Mutational analysis of a minibinder against an Aspergillus cyanovirin-N domain-containing protein

Target, an Aspergillus cyanovirin-N domain-containing protein (possibly a single domain of it): MAWHMSSRQIPGQPWIYNSFGHTHLQAQCLDEDGQWQNSDIDLDNVIGEERVVPLDELVWGDQNFTAESKSVNFAFEQTPAQPILRATFFDNNSAPKNTAERIANVDGHLVFRIAKGVET

Starting design, a helical minibinder of 92 residues: DEELKRKILEEIRELIEIFREVFPEEFWQRLERYYNEYEKTGDKKIAKRAIQKFKRLIKLFKESNDDDDDEDEKEAFEILIDKLEKLEKLLQ

This is the structural model for those sequences.
């Protein structure tokens, strides 16, 4: 299940923060016992900037997208609301990444997931 | 030189076929884009970049999936690693 369906903002904290040049996503995530657990995940370990073709984009399974970005933002967008990461790159192009695609809450922990073939 | 390019393209194609058995479409379709760009340009930097991204994906897949008992998956990863090392040598 996508992380945002069972998670909430840590009181008084932003959804994303920069630590040593890396963008982290943080939230309170509901565990299997019904308790809220603080968790964070380093998005620069699982997201990168791709420039080959067609355009500048954020891609899963890569790294260090923050180093290629002049700014990084996070907001819930659309109806129903989706947890969208947005990077503006140094050429002023911007790209979104819906973190719900591959970030899940597993027993109170934000985790990155890849699943073979079952994601059709 | 043209022979080397053809050999590198063949190795990348074989990697793609194995990748399709392990990874979701978005990841092996990215490999297809690297294949096409290398075929078009002959730029070895494209192929080298692809190798680093594949190594990264293998690492992340292992970290995100704890099913160590899948023998077919383990065999596929062993083949992938061997082919990536071979490809790196060709790109020297």
């Amino acid at each position: 299940m996508a992380w945002h369906m069972s998670s909430r903002q840590i009181p008084g904290q932003p959804w994303i923060y920069n630590s040593f040049g890396h963008t982290h996503l943080q939230a309170q995530c509901l565990d299997e016992d019904g308790q809220w657990q603080n968790s964070d995940i380093d998005l620069d370990n699982v997201i990168g900037e791709e420039r080959v073709v067609p355009l500048d984009e954020l891609v899963w399974g890569d790294q260090n997208f923050t180093a290629e970005s002049k700014s990084v933002n996070f907001a819930f967008e659309q109806t129903p609301a989706q947890p969208i990461l947005r990077a503006t790159f140094f050429d002023n192009n911007s790209a979104p990444k819906n973190t719900a695609e591959r970030i899940a809450n597993v027993d109170g922990h934000l985790v990155f997931r890849i699943a073979k073939g079952v994601e059709t | 030189d043209e022979e080397l390019k053809r050999k590198i393209l063949e190795e990348i194609r074989e990697l793609i076929e194995i990748f399709r058995e392990v990874f979701p479409e978005e990841f092996w379709q990215r490999l297809e884009r690297y294949y096409n760009e290398y075929e078009k340009t002959g730029d070895k930097k494209i192929a080298k970049r692809a190798i680093q991204k594949f190594k990264r994906l293998i690492k992340l897949f292992k970290e995100s999936n704890d099913d160590d008992d899948d023998e077919d998956e383990k065999e596929a990863f062993e083949i992938l690693i061997d082919k990536l090392e071979k490809l790196e040598k060709l790109l020297q």

The site on the target comprised helical residues (Asn45, Val46, Glu101, Arg102), strand residues (Val59, Trp60, Phe112) and loops spanning Glu50 to Pro54, Gly61 to Gln63 and Ile114 to Lys116. All structures were computer models, and effects on binding were predicted by scoring the modelled interfaces, not measured. Each variant carried one mutation in the binder, made on the best design so far and compared with it.

(1) S64Q replaced a serine in the binder's third helix that lay against the target's Phe112 and Arg113. The mutation was predicted to be neutral and was not kept. Glutamine reached further, touching target Ile114 as well and hydrogen bonding to the backbone of Phe112 and Ile114. These bonds may only have repaid the cost of ordering and desolvating a longer polar side chain.

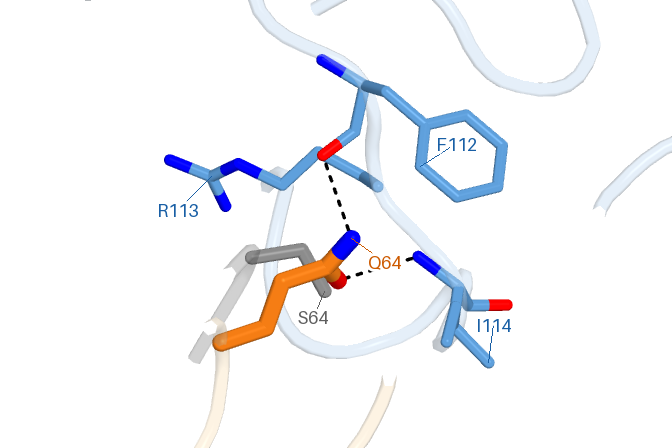
S64Q beside target Phe112, Arg113 and Ile114, with the old side chain in gray, the new one in orange and target residues in blue. Dashes in these pictures mark polar contacts in a single prediction; the text goes by what most predictions agree on, which may be fewer bonds.

(2) In the second helix, F27H altered a phenylalanine that rested against the target's Trp60, Arg102 and Ile114. This variant scored far below the starting design, and no reliable binding arrangement emerged. Histidine is smaller and more polar, and probably could not replace a nonpolar ring among these side chains.

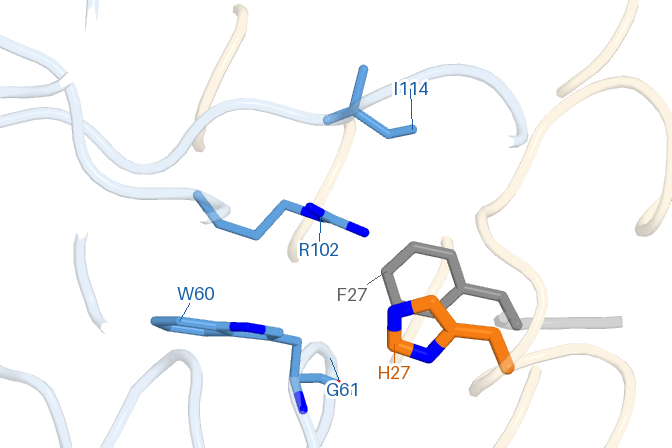
F27H with target Trp60, Gly61, Arg102 and Ile114.

(3) R56N shortened a third-helix arginine that hydrogen bonded to the backbone of target Asn45 and leaned on Gln63. The variant was predicted to bind more weakly. Asparagine only grazed target Gly61 and Asp62, apparently lacking the reach for the original bond. New salt bridges from binder Asp70 and Glu73 to target Lys116 did not make up the difference.

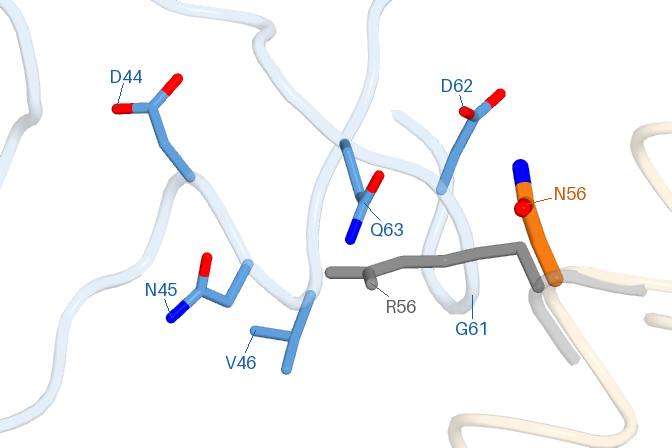
R56N with target Asp44 to Val46 and Gly61 to Gln63.

(4) F27W enlarged the binder ring that contacted target Trp60, Arg102 and Ile114. It was computed to be strongly unfavorable, and the complex could not be modelled with confidence. Together with the histidine result, this suggested that aromaticity was not enough and that the site suited the particular size and shape of phenylalanine.

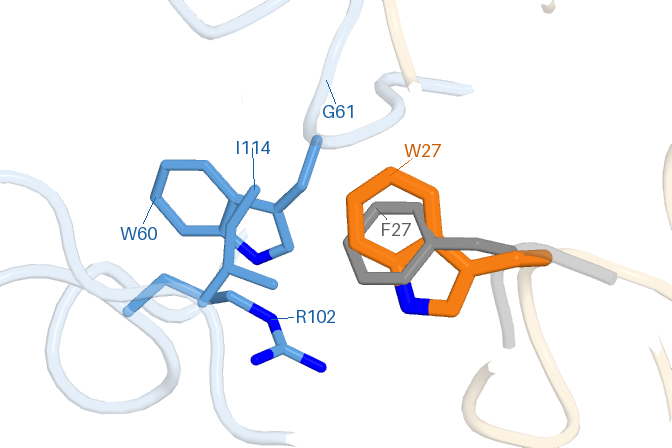
F27W with target Trp60, Gly61, Arg102 and Ile114.

(5) R30A truncated a second-helix arginine that lay against target Val59 and hydrogen bonded to the backbone of Trp60. The variant was predicted to bind more tightly and became the best design so far. Alanine made no lasting contact, but the interface shifted around it. Binder Ile46 met target Val52 and binder Arg49 approached the like-charged target Arg51, while salt bridges from binder Arg33 and Lys53 to target Glu57 and Glu50, respectively, disappeared. Removing a bulky, charged side chain may have let the helices settle better.

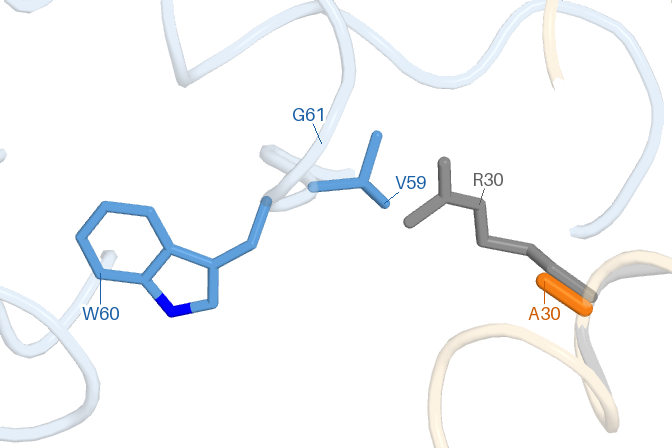
R30A with target Val59, Trp60 and Gly61.

(6) K53Y exchanged a third-helix lysine that formed a salt bridge with target Asp62. The variant scored below the R30A design. Tyrosine touched target Val59, Gly61 and Asp62 and hydrogen bonded to the backbone of Trp60, while binder Glu26 moved near target Glu101. The added contacts were probably worth less than a positive charge beside this acidic loop residue.

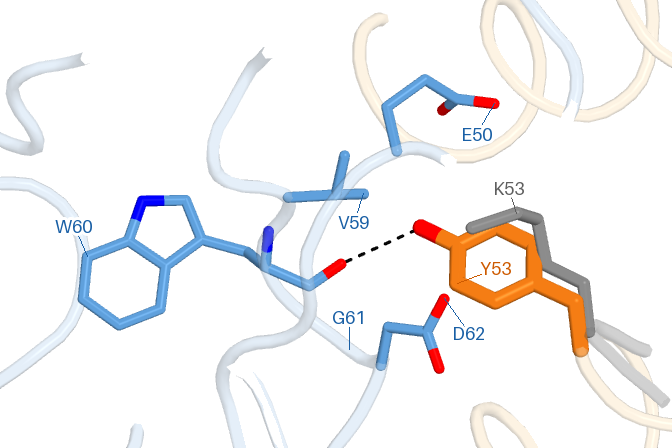
K53Y with target Glu50 and Val59 to Asp62.

(7) P24A changed the proline in the loop between the binder's first two helices, where it touched target Ile114, Ala115 and Lys116. The mutation was predicted to be beneficial and was carried forward with R30A. Binder Ala24 and Val22 now formed main-chain hydrogen bonds with target Ile114 and Lys116, respectively. Binder Phe27 also reached target Gly61, although binder Glu26 neared target Glu101 and some contacts with target Val52 and Val53 were lost. Alanine supplies the amide hydrogen that proline lacks, and its small size probably let the two backbones pair closely.

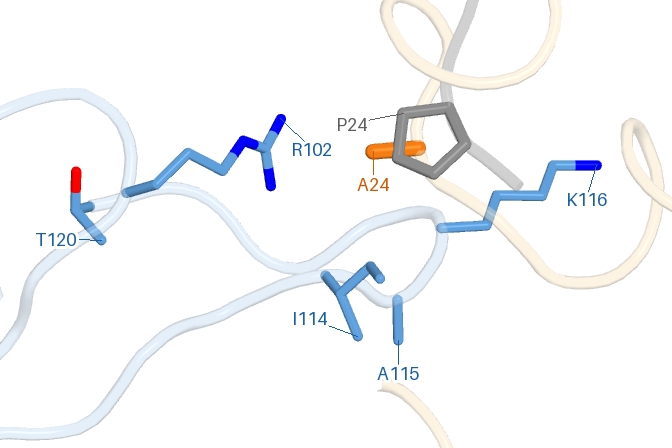
P24A with target Arg102, Ile114, Ala115, Lys116 and Thr120.

(8) F61Y added a hydroxyl to a third-helix ring that contacted target Ile114 and Ala115. The variant scored about level with the best design so far and was set aside. Tyrosine kept the same partners, suggesting that the hydroxyl was accommodated but had little to contribute.

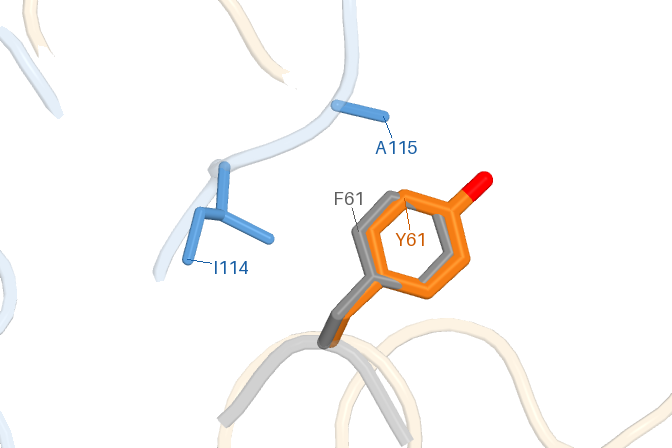
F61Y with target Ile114 and Ala115.

(9) A30R restored arginine where the binder's alanine had no persistent partner, leaving P24A as the only mutation. The reversion was predicted to be strongly deleterious. Arginine regained its contacts with target Val59 and Trp60, and the salt bridges to target Glu57 and Glu50 returned. However, binder Ala24 lost its backbone bond to target Ile114, and binder Phe27 withdrew from target Gly61 and Phe112. Arginine thus seemed to prop the binder away from more valuable contacts, and the benefit of P24A appeared to depend on its removal.

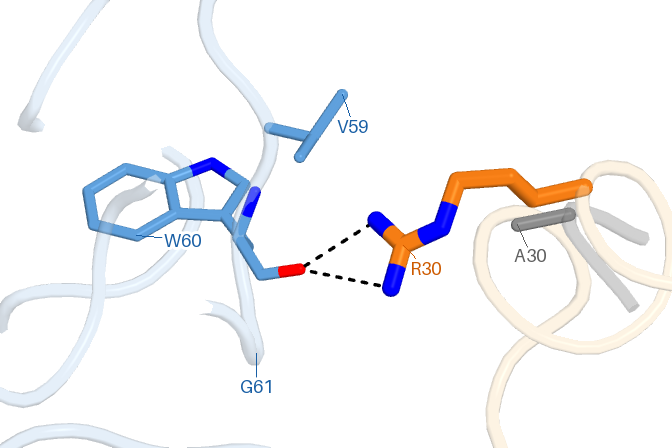
A30R with target Val59, Trp60 and Gly61.

(10) R33M removed the charge of a second-helix arginine that rested against target Pro54. The variant was predicted to bind much more weakly. Methionine found no consistent partner, and contacts of binder Tyr34 with target Glu50 and of binder Ile46 with target Val52 were lost. Arginine may have helped to position this flank of the binder, although the contacts did not fully explain so large an effect.

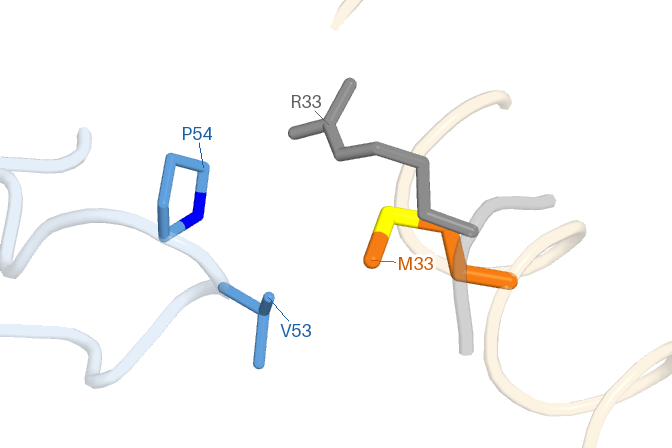
R33M with target Val53 and Pro54.

(11) E75K reversed the charge of a fourth-helix glutamate that had no regular contact with the target. It was computed to be neutral and was not retained. Lysine likewise stayed clear of the target. Binder Arg33 lost its contact with target Pro54 at no evident cost, so that contact alone was unlikely to account for the value of the arginine.

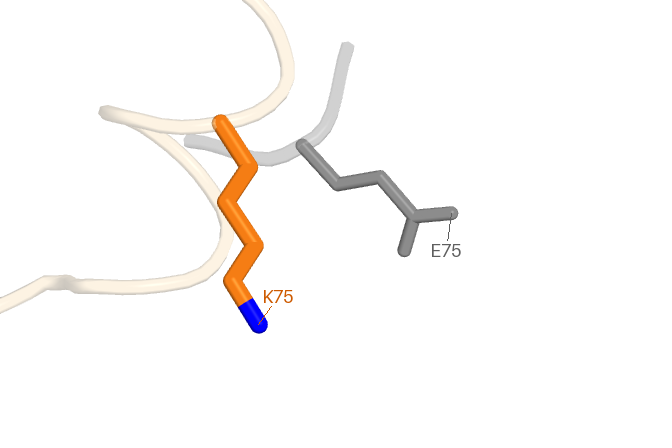
E75K, with no target residue near enough to be drawn.

(12) L60D placed a carboxylate where a third-helix leucine covered target Gly61 and Phe112. The variant scored far below the best design so far and gave no dependable model of the complex. Aspartate probably forfeited the hydrophobic contact and would have been costly to bury against this nonpolar surface.

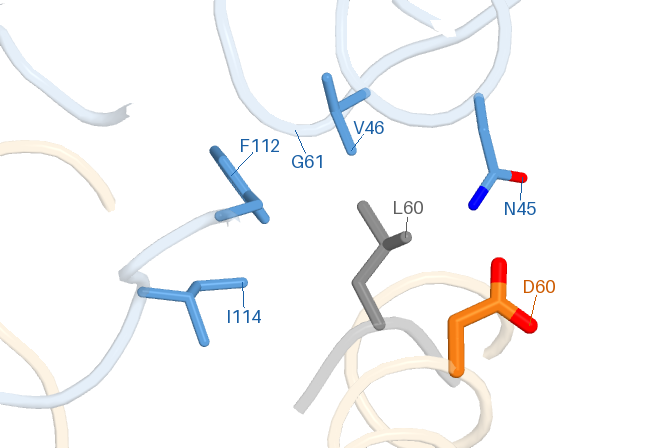
L60D overlaid on the earlier design's pose, with target Asn45, Val46, Gly61, Phe112 and Ile114.

(13) E26L replaced a second-helix glutamate that touched target Trp60 and formed a salt bridge with Arg102, while lying near the like-charged Glu101. The mutation was predicted to be highly deleterious, and the binder's placement became uncertain. Pairing with the target arginine presumably mattered more than any repulsion that leucine could relieve.

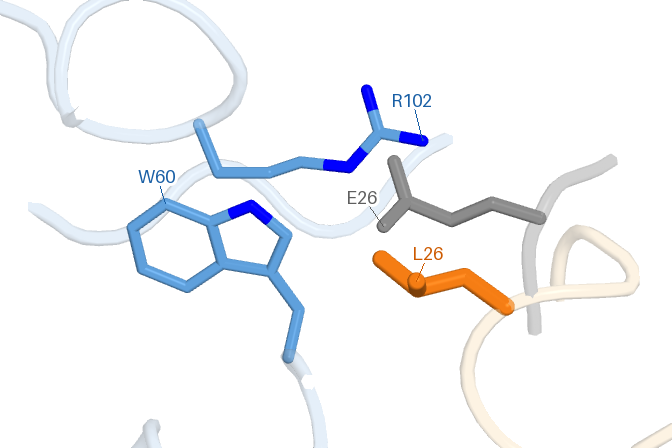
E26L with target Trp60 and Arg102.

(14) L60Y put an aromatic ring in place of the binder leucine contacting target Gly61 and Phe112. This was computed to be very unfavorable, with no convincing bound arrangement. Tyrosine was probably too long and rigid for the space. Taken with aspartate, it pointed to a need for a nonpolar side chain of moderate size.

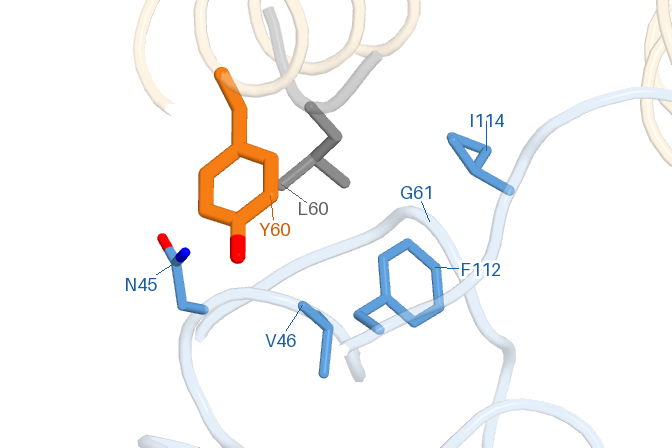
L60Y overlaid on the earlier design's pose, with target Asn45, Val46, Gly61, Phe112 and Ile114.

(15) A24V enlarged the binder's loop alanine, whose backbone hydrogen bonded to that of target Ile114. The variant was predicted to bind far more weakly. Valine touched target Ala115 and Lys116, but the main-chain bonds of binder residues 22 and 24 were lost, as were the contacts of binder Phe27 with target Gly61 and Phe112. Valine also has an amide hydrogen, so its branched side chain was the likely obstacle to close approach.

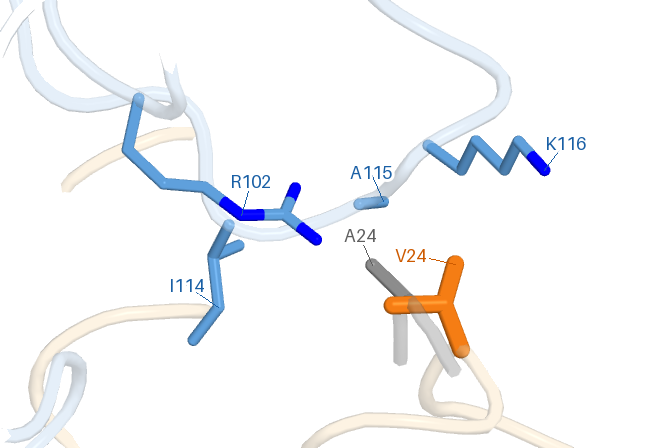
A24V with target Arg102, Ile114, Ala115 and Lys116.

(16) S64G removed the side chain of the binder serine, which by now only brushed target Phe112 and Ile114. The mutation was predicted to be neutral and was not adopted. Glycine made no sustained contact. Since glutamine had also made little difference, this position appeared peripheral.

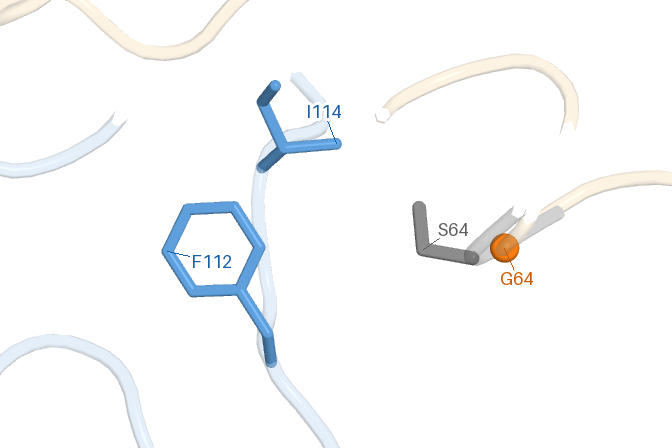
S64G with target Phe112 and Ile114.

The best design overall combined R30A and P24A, scored far above the starting design and had a confidently predicted interface.

Final design: DEELKRKILEEIRELIEIFREVFAEEFWQALERYYNEYEKTGDKKIAKRAIQKFKRLIKLFKESNDDDDDEDEKEAFEILIDKLEKLEKLLQ

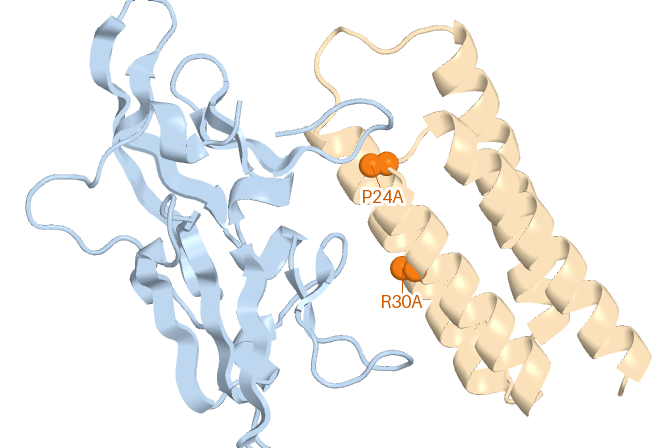
The final complex, with the target in pale blue, the binder in pale orange and side chains that differ from the start as orange spheres.

The predictions favored a binder that fitted closely against the target's Trp60, Gly61, Phe112 and Ile114. Binder Phe27 and Leu60 were central to this contact, and neither tolerated the more polar or larger replacements tried. Binder Phe23, Leu57 and Phe61 completed the nonpolar surface, with tyrosine acceptable at position 61. Small side chains were preferred at binder positions 24 and 30, where alanines appeared to allow backbone pairing with target Ile114 and Lys116.

Around this core, the predictions favored an acidic residue at binder position 26 for target Arg102, a basic one at 53 for target Asp62, a long hydrogen bond donor at 56 for target Asn45, and arginine over methionine at 33. Binder positions 64 and 75 were indifferent to the mutations tried. The features to avoid were proline or valine at 24, arginine at 30, and the exchange of a salt bridge at 26 or 53 for an uncharged side chain. Extra side-chain contacts brought no predicted gain when they came at the expense of close backbone pairing.